# Editing a minibinder against histidinol phosphate phosphatase

A tyrosine, set on a helix beside a stretch of β-strand, was the landmark of our binding site. It belonged to histidinol phosphate phosphatase from a Rhodospirillaceae bacterium, and facing it was an 86-residue minibinder. Every structure and every verdict on binding here was computed, not measured.

The target: MFGTLIGLLKDGVPWIGVMDNPALDEVWAGAPGIGATRNGETVRCRPCPDLASAWLYTTSPQMHQGLNFGHFENLRHGCRHALYGGDCYSYGTLARGRADLVCDSSMQPYDYVALVPIVEGAGGRMTDWAGGTLGLGGDGTVIASGDPALHDQAVAALGG

The starting binder: SAKIDVVVKITLPEDDDDLDDDELLEFAEDVAYRMQRLAKRILKRRGVDAPYAPIYVKVKRGGGTWEAKQDGDDVELTPSYSDDDQ

This is the structural model for those sequences.
Amino acid sequence: MFGTLIGLLKDGVPWIGVMDNPALDEVWAGAPGIGATRNGETVRCRPCPDLASAWLYTTSPQMHQGLNFGHFENLRHGCRHALYGGDCYSYGTLARGRADLVCDSSMQPYDYVALVPIVEGAGGRMTDWAGGTLGLGGDGTVIASGDPALHDQAVAALGG
Amino acid sequence: SAKIDVVVKITLPEDDDDLDDDELLEFAEDVAYRMQRLAKRILKRRGVDAPYAPIYVKVKRGGGTWEAKQDGDDVELTPSYSDDDQ
């Protein structure tokens, strides 16, 4: 998808993010103190306190290589719906309360750093599959949840 | 003072052929250079002392990628040209 991601890290931690999707006429921003916005309007994730009710996005089931496929399938099997093909758009869908989880792997910092402040600014959480902070290093796994109560359940399912 | 890192991903339309491979790499380098200067100036004006602000740029068009890093006066080149889009 044509567009631009700009992410700033402060002391190794994602801090400020911008996502520009010209084909959708959308500019997203996230930062401490401002929350998350879509075209200047505040957005928020929706509540989803348990995994069995969750709507899950992943860009492609094929992106999950090796043992990650099995870990992804553990999560997917526990969710109410699995939807595909969202790319970075899925994180915006999450941030405006239209999805509950986004689960991707094989990502690089260029792909996720900008999205962290947007998801977190909207009230969600975004970590690697072990629940660790995302940064410039890592194994390329990313899990984002709209409801922080859901996040630990998702991480547990990915590990189990 | 804070350590600030900036990562940028620019995905161009697949049918954009205005720039060849060398020009795309130069574009990524120029983005990294100009963004570092701009970021340092803006952060200083806002009271954030970040004398070291590396910029990492990835430009993508179709299956090809061109990467640059501006880290001080030297540009580190990591050209990646493949279907390997991770």

The binder's first strand and the loop before it ran alongside the target, pairing backbone to backbone with target Gly3, Leu5, Gly7, Leu9 and Asp11. Binder Val7, Lys9 and Lys58 leaned on our landmark, Tyr110. A script chose the edits, and each mutant was compared with the best design so far, which I'll call the reference.

## I4L, I10L and K58Q

Binder Ile4 lay against target Lys10 and Trp15, Ile10 grazed target Gly3 and Thr4, and Lys58 met Tyr110 from the second strand. Carrying these edits, the binder was predicted to attach less firmly.

Yet Leu4 added target Leu8, Leu10 settled against Thr4, and Gln58 hydrogen-bonded to Tyr110. Binder Val6 lost Leu8, so perhaps Leu4 crowded its neighbour out.

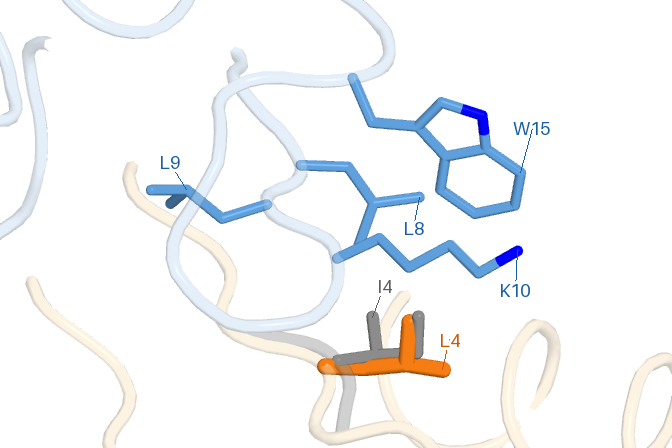
I4L beside target Leu8, Leu9, Lys10 and Trp15, with the old side chain gray, the new one orange and target residues blue. Here and below, any dashes link polar atoms that lie close in one sampled model; the discussion ignores those that don't recur across predictions.

## L43V, R46Y and T78S

Binder Leu43 and Arg46, on the helix, and Thr78, on the fourth strand, had no lasting contact with the target. One would expect this mutant to bind more weakly than the reference.

The replacements also stayed clear. Elsewhere, binder Ile42 gained target Trp15, Lys58 hydrogen-bonded to Tyr110, and Val7 lost target Pro109, a mixture that offered no clear explanation.

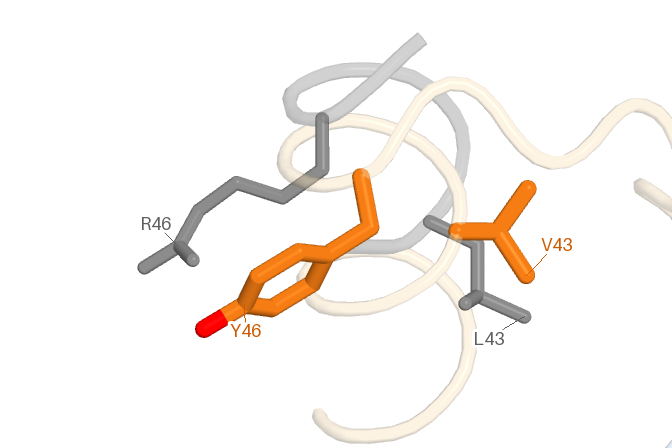
L43V and R46Y, with no target residue near enough to draw.

## E14A, R46Y and Y56H

Neither binder Glu14, in a loop, nor Arg46, nor Tyr56, on the second strand, touched the target steadily. This mutant was modelled to associate more readily and became the reference, carrying all three edits forward.

Only His56 made a new contact, resting against target Tyr110. Its smaller ring may have fitted better beside the tyrosine, although no mutant tested that edit alone.

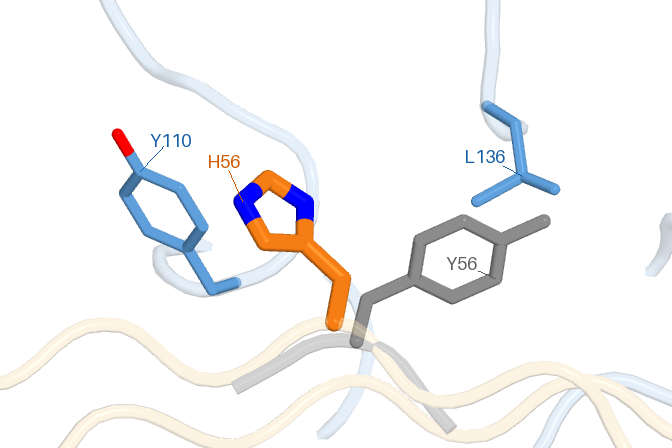
Y56H beside target Tyr110 and Leu136.

## A2H, D5T and V6S

Binder Ala2 touched target Lys10, Asp5 paired with target Leu9 and touched Leu136, and Val6 covered target Leu8. The mutant's predicted grip was far looser than before.

No reliable bound arrangement emerged. Putting a polar serine against a leucine plausibly cost hydrophobic packing, but any of the edits could have contributed.

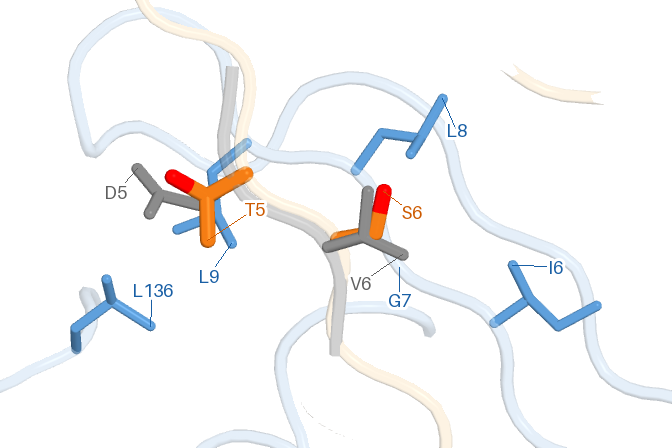
D5T and V6S beside target Ile6, Gly7, Leu8, Leu9 and Leu136.

## S1Y, K9Y and H56L

Binder Ser1 was free of the target, His56 touched Tyr110, and Lys9 lay along target Leu5 and Tyr110 while forming a salt bridge with Asp111. The model reported greatly impaired binding.

Tyr9 kept the backbone pairing and packing but lost the salt bridge. Leu56 only brushed Tyr110, as Tyr1 did target Asp11. I suspect the missing charge mattered, along with the thinner contact at position 56.

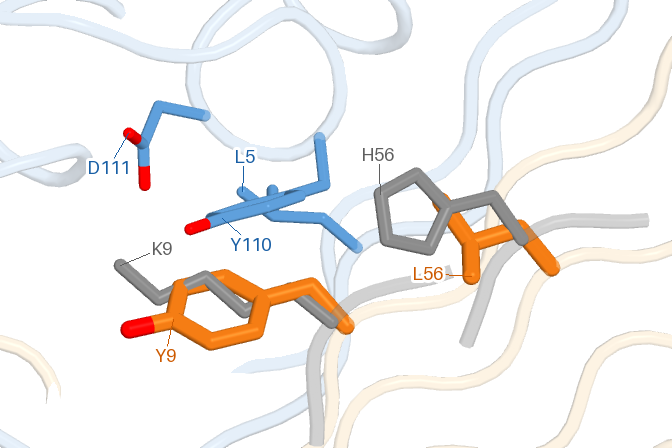
K9Y and H56L beside target Leu5, Tyr110 and Asp111.

## K3R, V6H and V7Q

Binder Lys3 held target Asp11 through its backbone, and Val6 covered Leu8. Val7 paired with target Gly7 and nestled among Pro109, Tyr110 and Val113. Computed recognition of the target was far poorer than in the reference.

The mutant could not be placed with confidence. Valines favor strands and suit greasy surfaces, so two larger, polar replacements probably gave up both advantages.

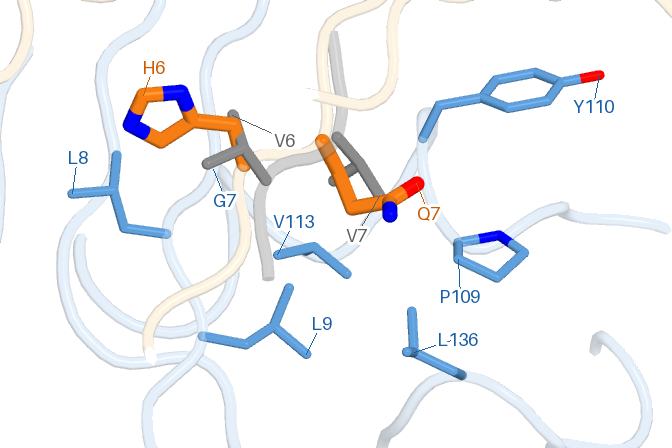
V7Q and V6H near target Gly7, Leu8, Pro109, Tyr110 and Val113.

## K3M, I4L and K58W

Here binder Lys3 started against target Asp11, Ile4 against Lys10 and Trp15, and Lys58 against Tyr110. With these edits, the binder was predicted to attach less firmly.

Each new residue kept those partners, but binder Val7 lost its packing against target Gly7, Pro109 and Val113. The bulky tryptophan or the reshaped residue 4 may have nudged the strand out of its seat.

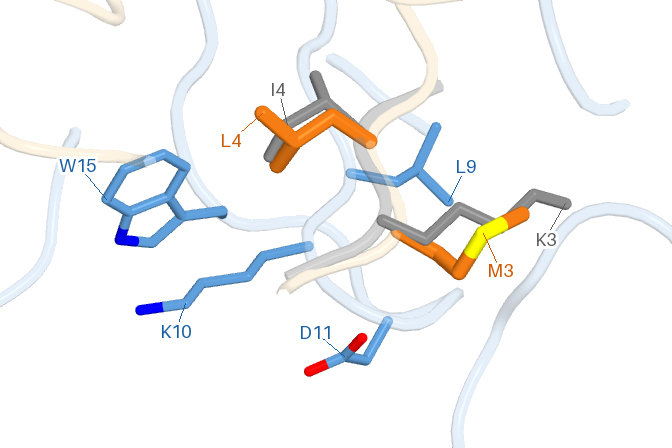
K3M and I4L beside target Leu9, Lys10, Asp11 and Trp15.

## D17G, K58L and Q70L

Binder Asp17, in a loop, and Gln70, on the third strand, made no steady contact, while Lys58 lay on target Tyr110. One would expect this mutant to bind far more tightly. It became the reference, with all three edits retained.

Leu58 stayed on Tyr110, and Gly17 and Leu70 remained outside the interface. Binder Ile10, Met35 and Ile42 gained packing against target Thr4, Ile6 and Leu8 respectively, while Lys9 lost its packing against Leu5. A compact, uncharged side chain may have suited the aromatic ring, but the credit belonged to the set.

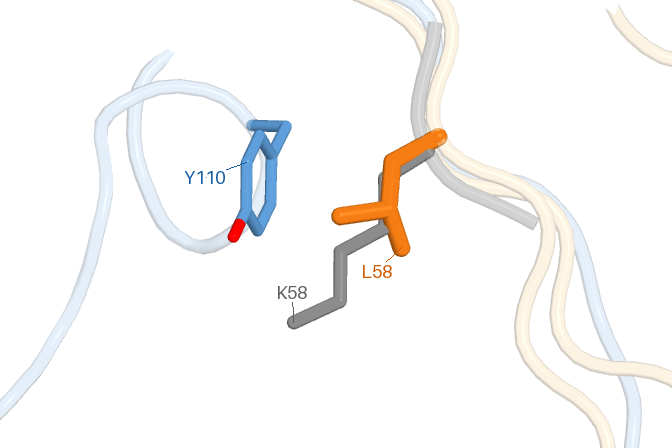
K58L beside target Tyr110.

## L19F, E23D and K40A

Binder Leu19, in a loop, and Glu23 and Lys40, on the helix, had no regular target partners. The mutant was modelled to associate about as readily as the reference, which stayed in place.

The new side chains found no partners either. Some packing elsewhere lapsed, including binder Ile42 against target Leu8, apparently at little net cost.

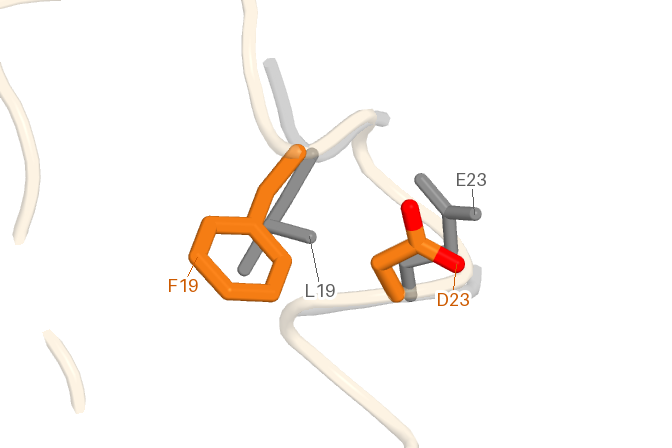
L19F and E23D, with no target residue close enough to show.

## V8H, I10L and Y46L

Binder Val8 sat on target Ile6, and Ile10 on Thr4. In this reference, binder Tyr46 reached target Trp15 and Ile16. The mutant's computed grip was far looser.

His8 and Leu10 merely skimmed the target, and Leu46 lost steady contact. The likely cause was poorer packing from strand and helix together.

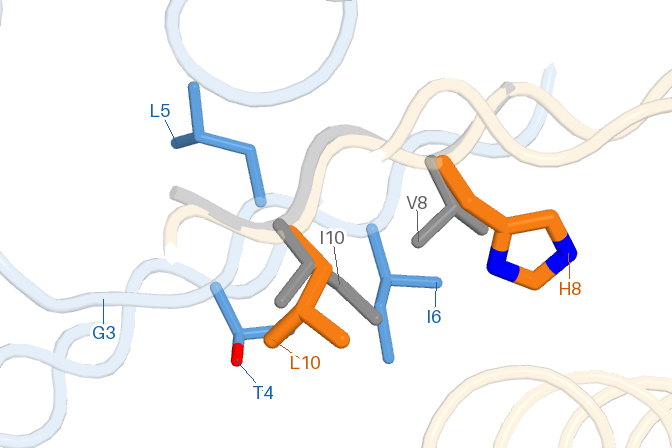
V8H and I10L beside target Gly3, Thr4, Leu5 and Ile6.

## G63N, E67F and K69R

Binder Gly63, in a loop, and Glu67 and Lys69, on the third strand, lay outside the steady interface. The model returned essentially unaltered binding, and the edits were not kept.

None of the replacements engaged the target. Binder His56 slipped off Tyr110, suggesting that this contact was dispensable here.

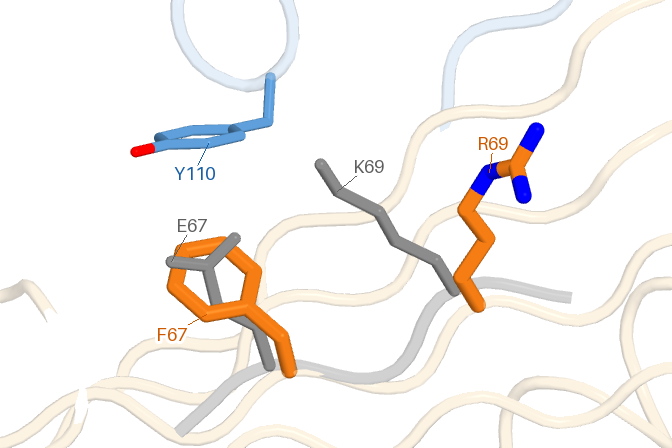
E67F and K69R near target Tyr110.

## I4V, V6L and L12I

Along the first strand, binder Ile4 met target Lys10 and Trp15, Val6 met Leu8, and Leu12 grazed Phe2. Predicted recognition was far poorer than in the reference.

Leu6 kept Leu8 and Ile12 settled on Phe2, but the shorter Val4 lost Lys10. Binder Ile42 also came away from Leu8, and Tyr46 from Trp15 and Ile16. Even conservative edits, it seemed, could disturb how strand and helix shared this patch.

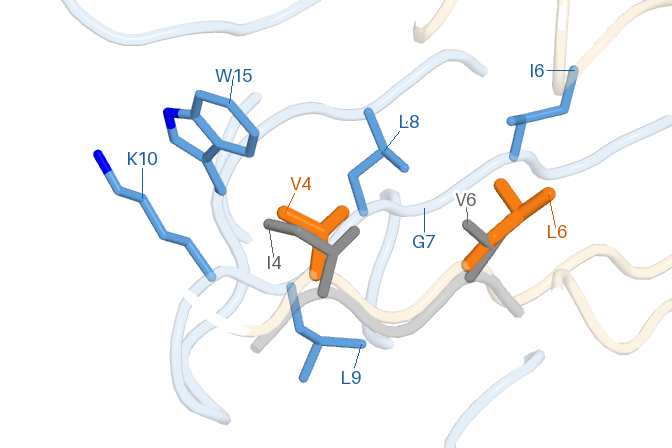
I4V and V6L near target Ile6, Leu8, Lys10 and Trp15.

## I4T, V7P and P13E

Binder Ile4 rested on target Lys10 and Trp15, and Pro13 on Phe2. Val7 paired with target Gly7 and touched Tyr110 and Val113. So edited, the binder was predicted to attach far less firmly.

There was no trustworthy complex to inspect. Proline lacks a backbone amide hydrogen and probably interrupted the strand pairing, while the other edits brought polar groups to aromatic surfaces.

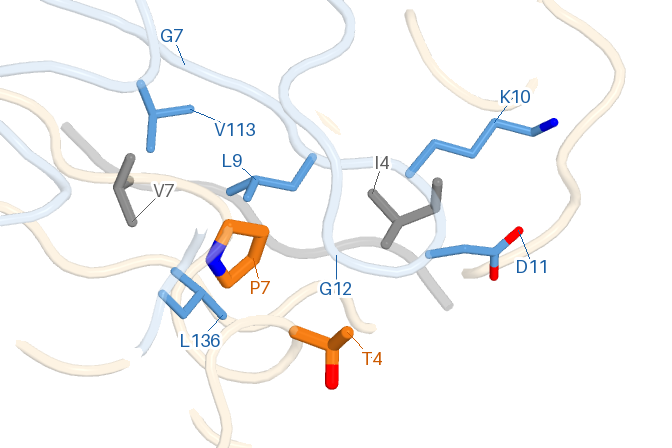
V7P and I4T, laid onto the earlier design's pose, near target Gly7, Leu9, Lys10 and Val113.

## A2S, T11L and L58M

Binder Ala2 touched target Lys10, Thr11 paired with Gly3 and touched Phe2, and Leu58 lay on Tyr110. One would expect this mutant to bind far more weakly.

All of those contacts survived, so they did not explain the result. Losing threonine's strand preference, or gaining methionine's flexibility, might have played a part.

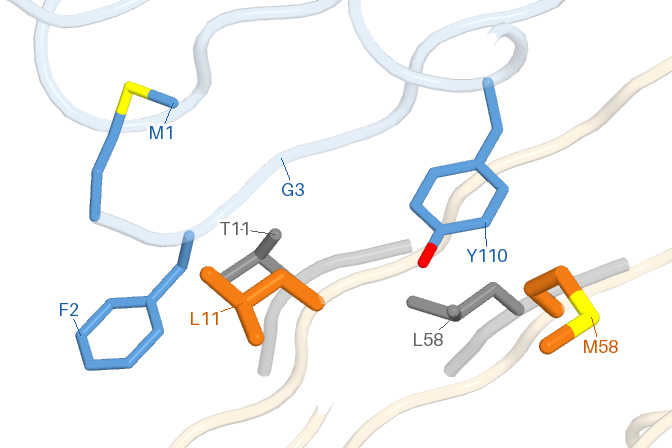
T11L and L58M beside target Met1, Phe2, Gly3 and Tyr110.

## A2G, K9R and I10N

Binder Ala2 met target Lys10, Lys9 lay on Tyr110 and bridged to Asp111, and Ile10 covered Thr4. The mutant was modelled to associate far less readily.

On paper it looked richer: Arg9 bridged to both target Asp87 and Asp111, Asn10 hydrogen-bonded to Thr4, and Gly2 to Asp11. But the helix contacts rearranged, with binder Met35 leaving Ile6 and Tyr46 leaving Trp15 as neighbours moved in. The new polar bonds may not have repaid the cost of shedding water.

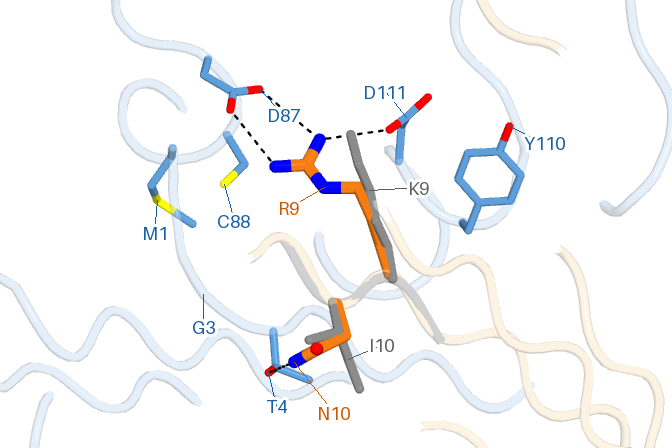
K9R and I10N near target Thr4, Asp87, Tyr110 and Asp111.

## E14A, D17G, R46Y, Y56H, K58L and Q70L together

The best design combined E14A, R46Y and Y56H with D17G, K58L and Q70L. It was predicted, with a confidently placed interface, to bind far more tightly than the start.

Its sequence: SAKIDVVVKITLPADDGDLDDDELLEFAEDVAYRMQRLAKRILKRYGVDAPYAPIHVLVKRGGGTWEAKLDGDDVELTPSYSDDDQ

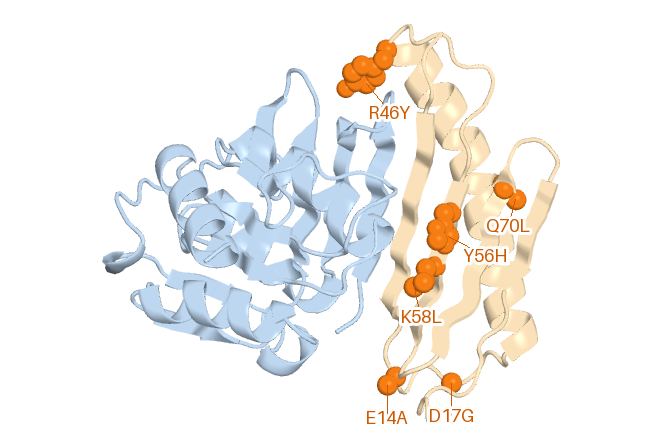
The final complex, with the target pale blue, the binder pale orange and side chains that differ from the start as orange spheres.

So what did this target want? Since edits always came in groups, preferences at single positions remained inferences. The predictions favored an unbroken edge of backbone pairing through binder positions 3, 5, 7, 9 and 11. Along it they favored β-branched hydrophobic side chains: Ile4 on target Lys10 and Trp15, Val6 on Leu8, Val7 by Tyr110 and Val113, Val8 on Ile6, and Ile10 on Thr4. Binder Lys9 supplied a positive charge for target Asp111, while Thr11 and Pro13 covered Phe2.

Around that strand, they favored a compact, nonpolar Leu58 on target Tyr110, with His56 as a less essential neighbour. The binder's helix did best offering Met35, Ile42 and the aromatic Tyr46 to target Ile6, Leu8, Trp15 and Ile16. They disfavored proline or polar residues in place of the strand's hydrophobic ones, loss of the charge at position 9, and even modest reshaping of the strand's side chains, however attractive the added contacts looked.